# Fitting an antibody around a loop arginine

An arginine in a target loop is the meeting point for several residues of our starting antibody Fv. The target is a hypervirulence associated protein TUDOR domain-containing protein from Agaricineae.

Target sequence: MPAEVKDKDGVPIHVGDTVSNRARGGKQVGKVSAIVTTEEEAAEREVGHPPKVLFGDQHGHHVAHYPPTVIHGDNPFK

Starting design: VH: QVQLVQSGAEVKKPGSSVKVSCKASGGSSSNEYYEYSWVRQAPGQGLEWMGGISNSYGTPNYAQKFQGRVTITADESTSTAYMELSSLRSEDTAVYYCARSGADLGYVVWGQGTTVTVSS VL: DIQMTQSPSSVSTSVGDRVTITCRASQDILPLLAWYQQKPGKAPKLLIYDGKYLKSGVPSRFSGSGSGTDFTLTISTLQPEDFATYYCQQGLGETWTFGGGTKVDIK

Modelled complex:
């Protein structure tokens, strides 16, 4: 059973949640497509080391973020 | 593996501007997120981040020290990032590096550096 | 923004010694810290990322630890090629901040 992963505010993250992060000159926003919590899965997906939250951003770029760097919702500036 | 090749050394007079290029080659996927950073190092000194730009936003961000003097751009069609520093002073003499990374630093790649000398 | 305080600024040491370098962040940066080695005339070389993960090809005598605000780079048994300057870097958020550097010199 993978450990519960939480956003910057301690809110549990689930697949399908909308998350966002601050980035250079703006933000990235997307719906969580996967939560990676094991080294085996991280290796299979080529996303470094767990834990990772995966989403496609609003520009079509795929990212894998350390969970406490994202927040729920589409406005990471609040 | 991505390689970053920077433009050649420059000798500039005080008050002028310099524009350094950083060309990426080697196969990254068009769907991957990445960022360019510009970092300088004066002789005998440490590393100083100047600013950066990503492929998702088009709007750069700058360290406060350089706000108003630095312009960072990228041209996706040529895989080239640029950093322009205006109103040059002798204390701007440094090696200027570009670096490219993904969302985390584990995949960072550095250019070879560009020496800019500002002298009268 | 986030300040990185690196210490010591220099160390005079011998081959075979254990070397410890520390960085302290002015605020919580999670484990999102990198360590670099730099030799004169060369670009920085990544050693450690996310506080503890060794970059591929870096010898196992290098290790990193810490999270939050206090981070350590350790060279367990210094080799001749390890005489260099070392920098920490935070990568949380939109900016990069480097520590002031630690020059590791032969005694």
């Amino acid at each position: 059973m993978p450990a519960e992963v939480k956003d910057k505010d301690g809110v549990p993250i689930h697949v399908g949640d909308t998350v966002s992060n601050r980035a250079r000159g703006g933000k990235q926003v997307g719906k969580v497509s996967a939560i990676v919590t094991t080294e085996e899965e991280a290796a299979e997906r080529e996303v470094g080391h767990p834990p990772k939250v995966l989403f496609g951003d609003q520009h079509g770029h795929h990212v894998a973020h350390y969970p406490p760097t994202v927040i729920h919702g589409d406005n990471p500036f609040k | 593996q991505v390689q970053l090749v920077q433009s050649g050394a420059e000798v500039k007079k005080p008050g002028s501007s310099v524009k350094v290029s950083c060309k990426a080659s080697g196969g990254s996927s068009s769907n991957e997120y990445y960022e360019y950073s510009w970092v300088r190092q004066a002789p005998g000194q440490g590393l100083e981040w100047m600013g950066g730009i990503s492929n998702s936003y088009g709007t750069p961000n700058y360290a406060q020290k350089f706000q108003g003097r630095v312009t960072i751009t990228a041209d996706e069609s040529t895989s080239t990032a640029y950093m322009e520093l205006s109103s040059l002073r002798s204390e701007d003499t440094a090696v200027y590096y570009c670096a490219r990374s993904g969302a985390d630093l584990g995949y960072v790649v550095w250019g070879q550096g560009t020496t800019v000398t500002v002298s009268s | 923004d986030i300040q990185m305080t690196q210490s010591p600024s220099s160390v005079s040491t011998s081959v075979g010694d254990r070397v410890t370098i520390t960085c302290r962040a002015s605020q919580d940066i999670l484990p999102l810290l990198a360590w670099y080695q730099q030799k004169p005339g060369k670009a920085p070389k990544l050693l450690i990322y996310d506080g503890k993960y060794l970059k591929s090809g870096v010898p196992s005598r290098f290790s990193g630890s810490g999270s939050g605000t206090d981070f350590t780079l350790t060279i367990s048994t210094l080799q001749p090629e390890d005489f260099a300057t070392y920098y920490c870097q935070q990568g949380l958020g939109e900016t990069w901040t480097f520590g002031g550097g630690t020059k590791v010199d032969i005694k």

All structures and binding effects here are model predictions, and experiments might show otherwise.

HC and LC mark the antibody's heavy and light chains, each numbered sequentially; residues without a prefix belong to the target. The arginine, Arg24, starts with a salt bridge to HC Glu35 and hydrogen bonds to HC Ser37 and the HC Tyr36 backbone. Each trial modifies the best design so far, called the parent.

## Trial 1

Q: Is predicted binding enhanced by HC Tyr33Met + HC Gly52Thr?

A: No, it is diminished. HC Met33 keeps the tyrosine's contact with Val63 and adds a backbone hydrogen bond to His62, but loses Gln28. HC Thr52 presses against Arg24, which the glycine only grazed. Arg24 trades its bonds to HC Tyr36 and HC Ser37 for light-chain backbone partners, perhaps because the threonine crowds it. The starting design remains the parent.

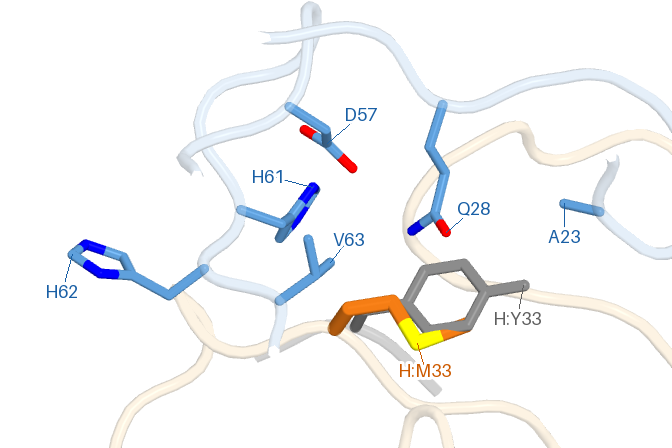
HC Tyr33Met near Gln28, His62 and Val63, with the old side chain gray, the new one orange and target residues blue. Throughout, dashed lines are the polar contacts of just the one model drawn; the discussion ignores those that don't recur across predictions.

## Trial 2

Q: If we introduce HC Tyr107Leu + LC Pro31Val, should the binder improve?

A: No, expect a decline. HC Leu107 gives up the tyrosine's faint contact with Glu46, Val47 and Gly48, while LC Val31 rests on Tyr66 as proline did. Arg24 again loses its bonds to HC Tyr36 and HC Ser37, a shift the local contacts do not explain.

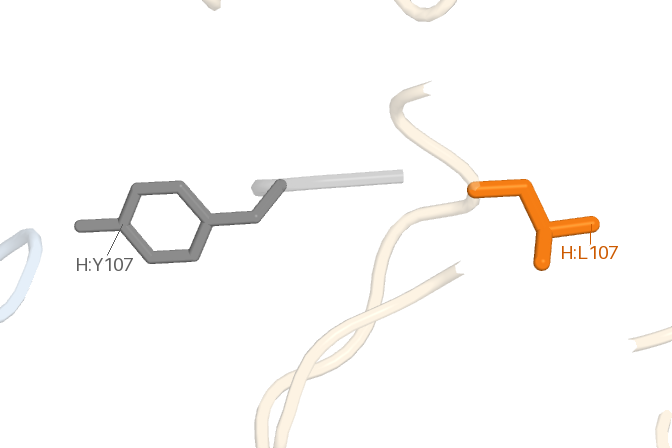
HC Tyr107Leu, with the old binder overlaid on the new pose and no target residue near enough to draw.

## Trial 3

Q: Is HC Tyr33Asp + HC Ser37Gly likely to harm binding?

A: Yes, severe harm is predicted, and the complex cannot be modelled reliably. Judging from the parent, aspartate puts a charge where a ring covered Gln28 and Val63, and glycine removes a hydroxyl that held Arg24. Either could be costly.

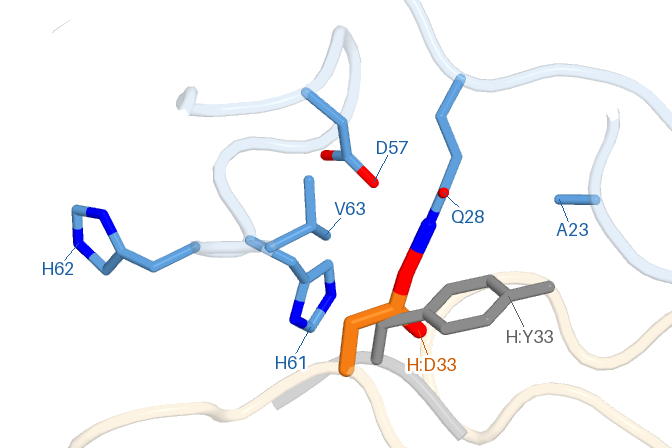
HC Tyr33Asp with Gln28, Asp57 and Val63.

## Trial 4

Q: How would HC Thr59Lys + LC Trp96Ala change the interaction?

A: It is predicted to weaken greatly, with no dependable placement of the antibody. In the parent, HC Thr59 lies against Gly25 and LC Trp96 brushes Arg24. Lysine may repel that arginine, and losing the bulky tryptophan may loosen its surroundings.

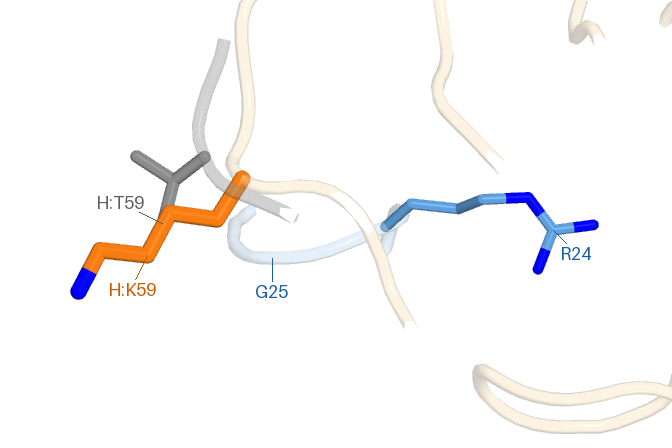
HC Thr59Lys with Arg24 and Gly25.

## Trial 5

Q: True or false: HC Glu32Leu + HC Tyr33Gln is predicted to bind less tightly than the parent.

A: True, modelled binding is weaker. HC Leu32 meets His62, whereas glutamate only skimmed His61. HC Gln33 retains contact with Gln28 and Val63 and adds a backbone bond to His62, but LC Glu94 loses its backbone bond to Arg24. A flexible amide may cover this strand surface less well than a ring.

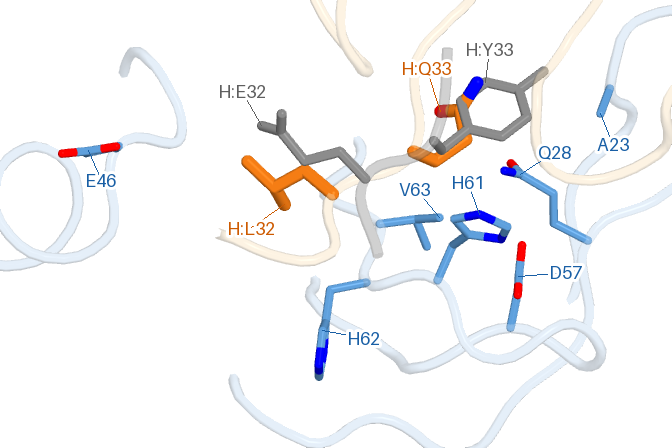
HC Glu32Leu + HC Tyr33Gln near Gln28, His61, His62 and Val63.

## Trial 6

Q: Does HC Asn55Asp + LC Trp96Tyr strengthen binding?

A: No, predicted binding gets much weaker. HC Asp55 loses the asparagine's hydrogen bond and packing with His61, possibly because its charge is unwelcome near Asp57. LC Tyr96 hydrogen-bonds to Arg24, which tryptophan hardly reached, but the arginine lets go of HC Tyr36 and HC Ser37. A new bond can accompany the loss of old ones.

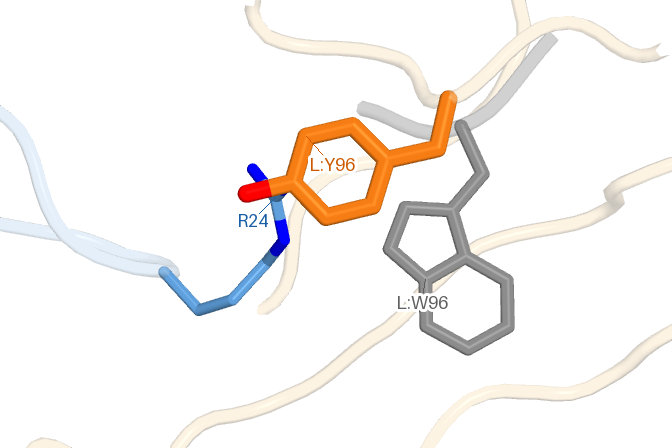
LC Trp96Tyr beside Arg24.

## Trial 7

Q: Is binding enhanced by HC Ala103Asn + LC Leu30Tyr?

A: Yes, the prediction is enhanced binding. In CDR-H3, alanine scarcely reached Ala64 and His65; HC Asn103 sits against Val63 and Ala64 and hydrogen-bonds to the Ala64 backbone. LC Tyr30 keeps leucine's partners, Tyr66 and Pro68, whose rings may suit an aromatic neighbour. Either substitution could be responsible, and both enter the new parent.

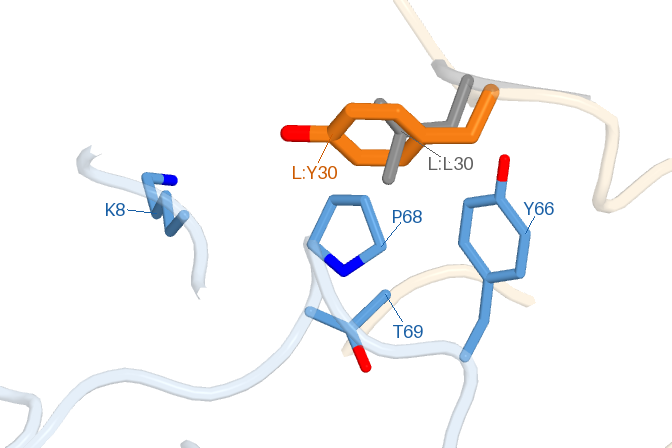
LC Leu30Tyr near Tyr66 and Pro68.

## Trial 8

Q: Should we expect improvement from LC Gly91Leu + LC Glu94Asp?

A: No, expect binding to decline. The shorter LC Asp94 still touches Arg22 but loses the salt bridge to it, along with the backbone bond to Arg24. LC position 91 has no lasting target contact before or after, though leucine might disturb the shape of CDR-L3.

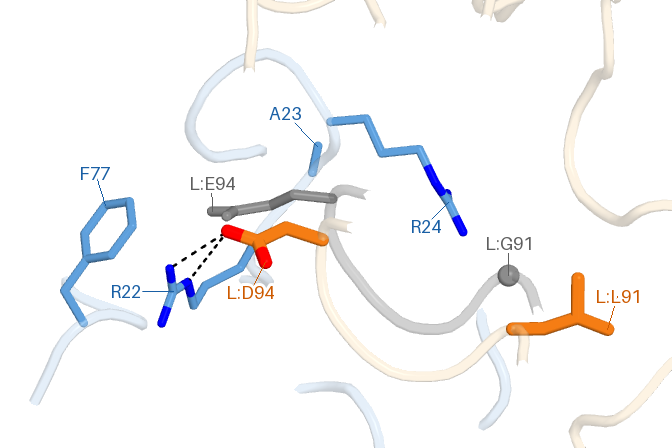
LC Gly91Leu + LC Glu94Asp with Arg22, Ala23 and Arg24.

## Trial 9

Q: Is HC Tyr33Asp + HC Asn55Phe likely to be harmful?

A: Yes, a large loss of binding is expected. HC Asp33 touches His61 instead of Gln28 and Val63. HC Phe55 loses the asparagine's whole hold on His61, including its hydrogen bonds. The pair appears to undo adjoining parts of the grip on the target's strands.

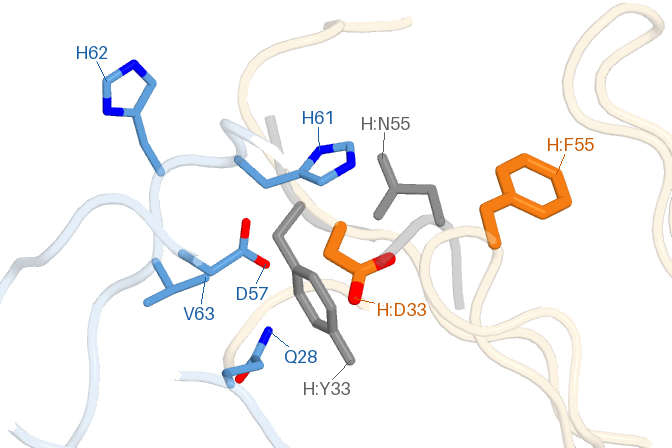
HC Tyr33Asp + HC Asn55Phe with Gln28, His61 and Val63.

## Trial 10

Q: What would HC Ser37Ala + LC Tyr30Leu do to the interaction?

A: It would weaken it sharply, according to the model. HC Ala37 lacks the hydroxyl that bonded to Arg24. LC Leu30, the starting residue, still meets Tyr66 and Pro68. The missing hydrogen bond is a plausible cause, but the lost ring may contribute.

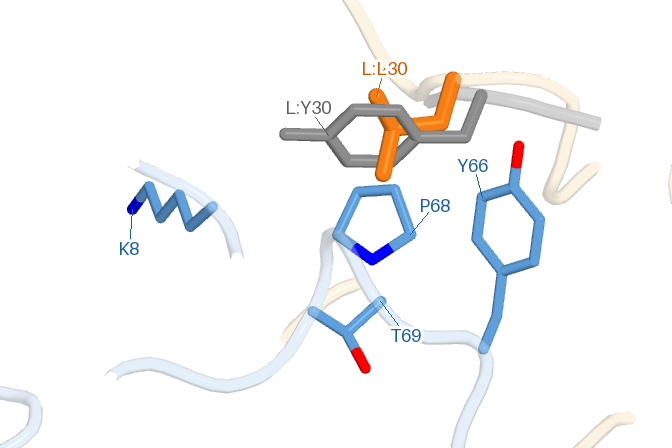
LC Tyr30Leu near Tyr66 and Pro68.

## Trial 11

Q: True or false: HC Ser56His + HC Asn103Glu is expected to bind less tightly than the parent.

A: True, and the predicted drop is large. HC Ser56 hydrogen-bonded to Asp57, His59 and His61; histidine merely leans on the latter two, suggesting it is too big for this polar niche. HC Glu103 preserves the asparagine's contacts and adds His65, though its charge could carry a cost.

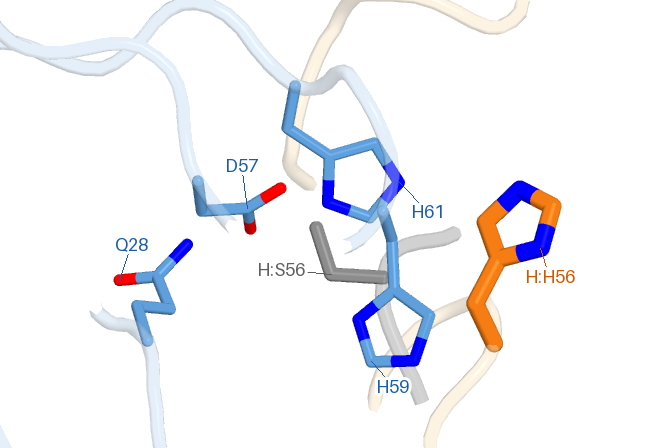
HC Ser56His among Asp57, His59 and His61.

## Trial 12

Q: Does HC Asn31Lys + LC Pro31Ile strengthen binding?

A: Yes, computed binding is stronger, and both substitutions join the parent. HC Lys31 keeps the backbone bond to His62, which needs no particular side chain. LC Ile31 replaces proline against Tyr66, and LC Glu94 gains packing with Arg24. Isoleucine may fit the ring better, but such similar contacts leave the gain largely unexplained.

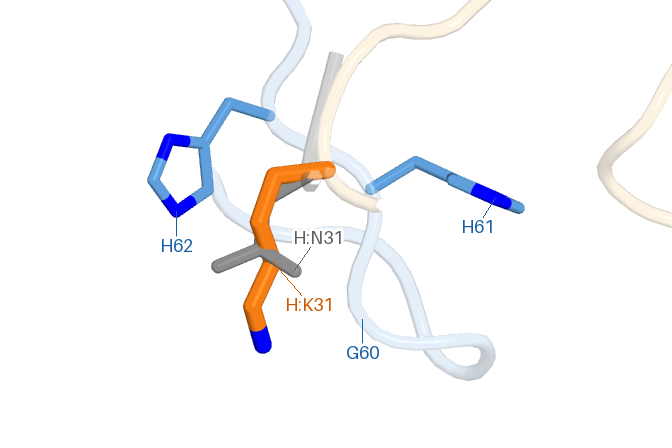
HC Asn31Lys near Gly60, His61 and His62.

## Trial 13

Q: Is binding enhanced in the HC Asp104Asn + LC Gly91Leu variant?

A: No, it is predicted to be greatly diminished. Neutral HC Asn104 touches Lys52 and bonds to His65, but cannot keep aspartate's salt bridge to Lys52. LC Leu91, like glycine, makes no stable target contact, while Arg24 loses its bonds to HC Tyr36 and HC Ser37. Both lost charge and added bulk may matter.

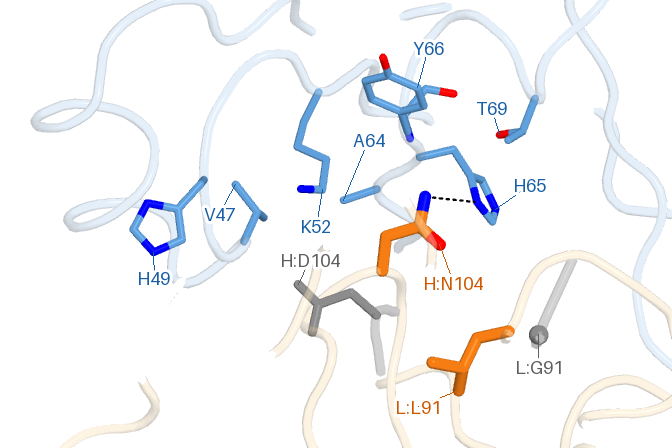
HC Asp104Asn + LC Gly91Leu with Lys52, His65 and Tyr66.

## Trial 14

Q: If we introduce LC Gly51Ala + LC Glu94Asp, should the binder improve?

A: No, expect no meaningful change, so the parent stays. Neither residue at LC position 51 engages the target steadily. LC Asp94 lies against Ala23 and Arg24, without glutamate's Arg22 salt bridge or backbone bond to Arg24. Unless alanine compensates, those bonds seem dispensable, which casts suspicion on LC Gly91Leu in trial 8.

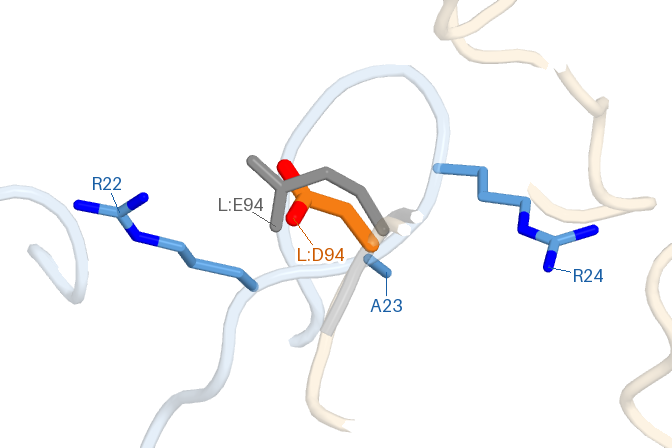
LC Glu94Asp near Arg22, Ala23 and Arg24.

## Trial 15

Q: Is LC Glu94Asp + LC Trp96Ala likely to harm binding?

A: Yes, the predicted harm is large. LC Asp94 keeps the Arg22 salt bridge this time, and LC Ala96 grazes Arg24 as tryptophan did. Yet Arg24 loses its bonds to HC Tyr36, HC Ser37 and HC Ser54. Every pair replacing LC Trp96 fares far worse, suggesting that its ring supports the arginine's pocket.

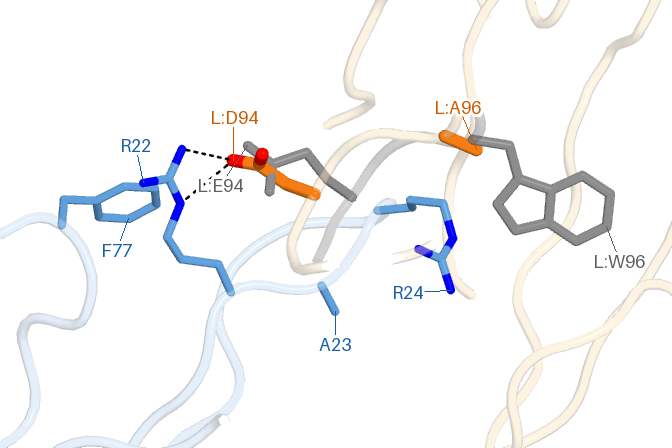
LC Glu94Asp + LC Trp96Ala with Arg22, Arg24 and Phe77.

## What the predictions favor

The overall best design comes from trial 12 and carries HC Asn31Lys + HC Ala103Asn + LC Leu30Tyr + LC Pro31Ile. It is predicted to bind far better than the start, with a confidently modelled interface.

Final design: VH: QVQLVQSGAEVKKPGSSVKVSCKASGGSSSKEYYEYSWVRQAPGQGLEWMGGISNSYGTPNYAQKFQGRVTITADESTSTAYMELSSLRSEDTAVYYCARSGNDLGYVVWGQGTTVTVSS VL: DIQMTQSPSSVSTSVGDRVTITCRASQDIYILLAWYQQKPGKAPKLLIYDGKYLKSGVPSRFSGSGSGTDFTLTISTLQPEDFATYYCQQGLGETWTFGGGTKVDIK

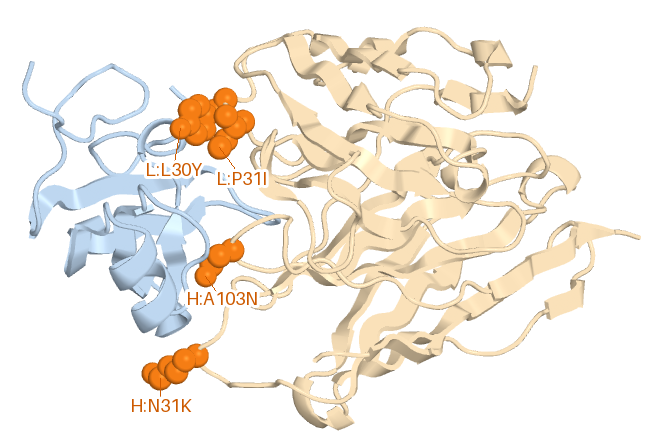
The final complex, with the target pale blue, the binder pale orange and side chains that differ from the start as orange spheres.

Because the substitutions come in pairs, preferences at single positions are inferences. Around Arg24, the predictions favor a pocket with the charge of HC Glu35, the hydroxyl of HC Ser37 and the bulk of LC Trp96. Near Asp57 and His61, they favor small, neutral hydrogen bonders, HC Asn55 and HC Ser56. An aromatic HC Tyr33 suits Gln28 and Val63, an amide at HC position 103 reaches the Ala64 backbone, and an acid at HC position 104 pairs with Lys52. LC Tyr30 and LC Ile31 give Tyr66 aromatic and hydrophobic neighbours.

The predictions argue against stripping out those rings and polar groups, placing an acid at HC position 33 or 55, or putting lysine at HC position 59. They also disfavor extra bulk at HC Gly52, HC Ser56 and LC Gly91.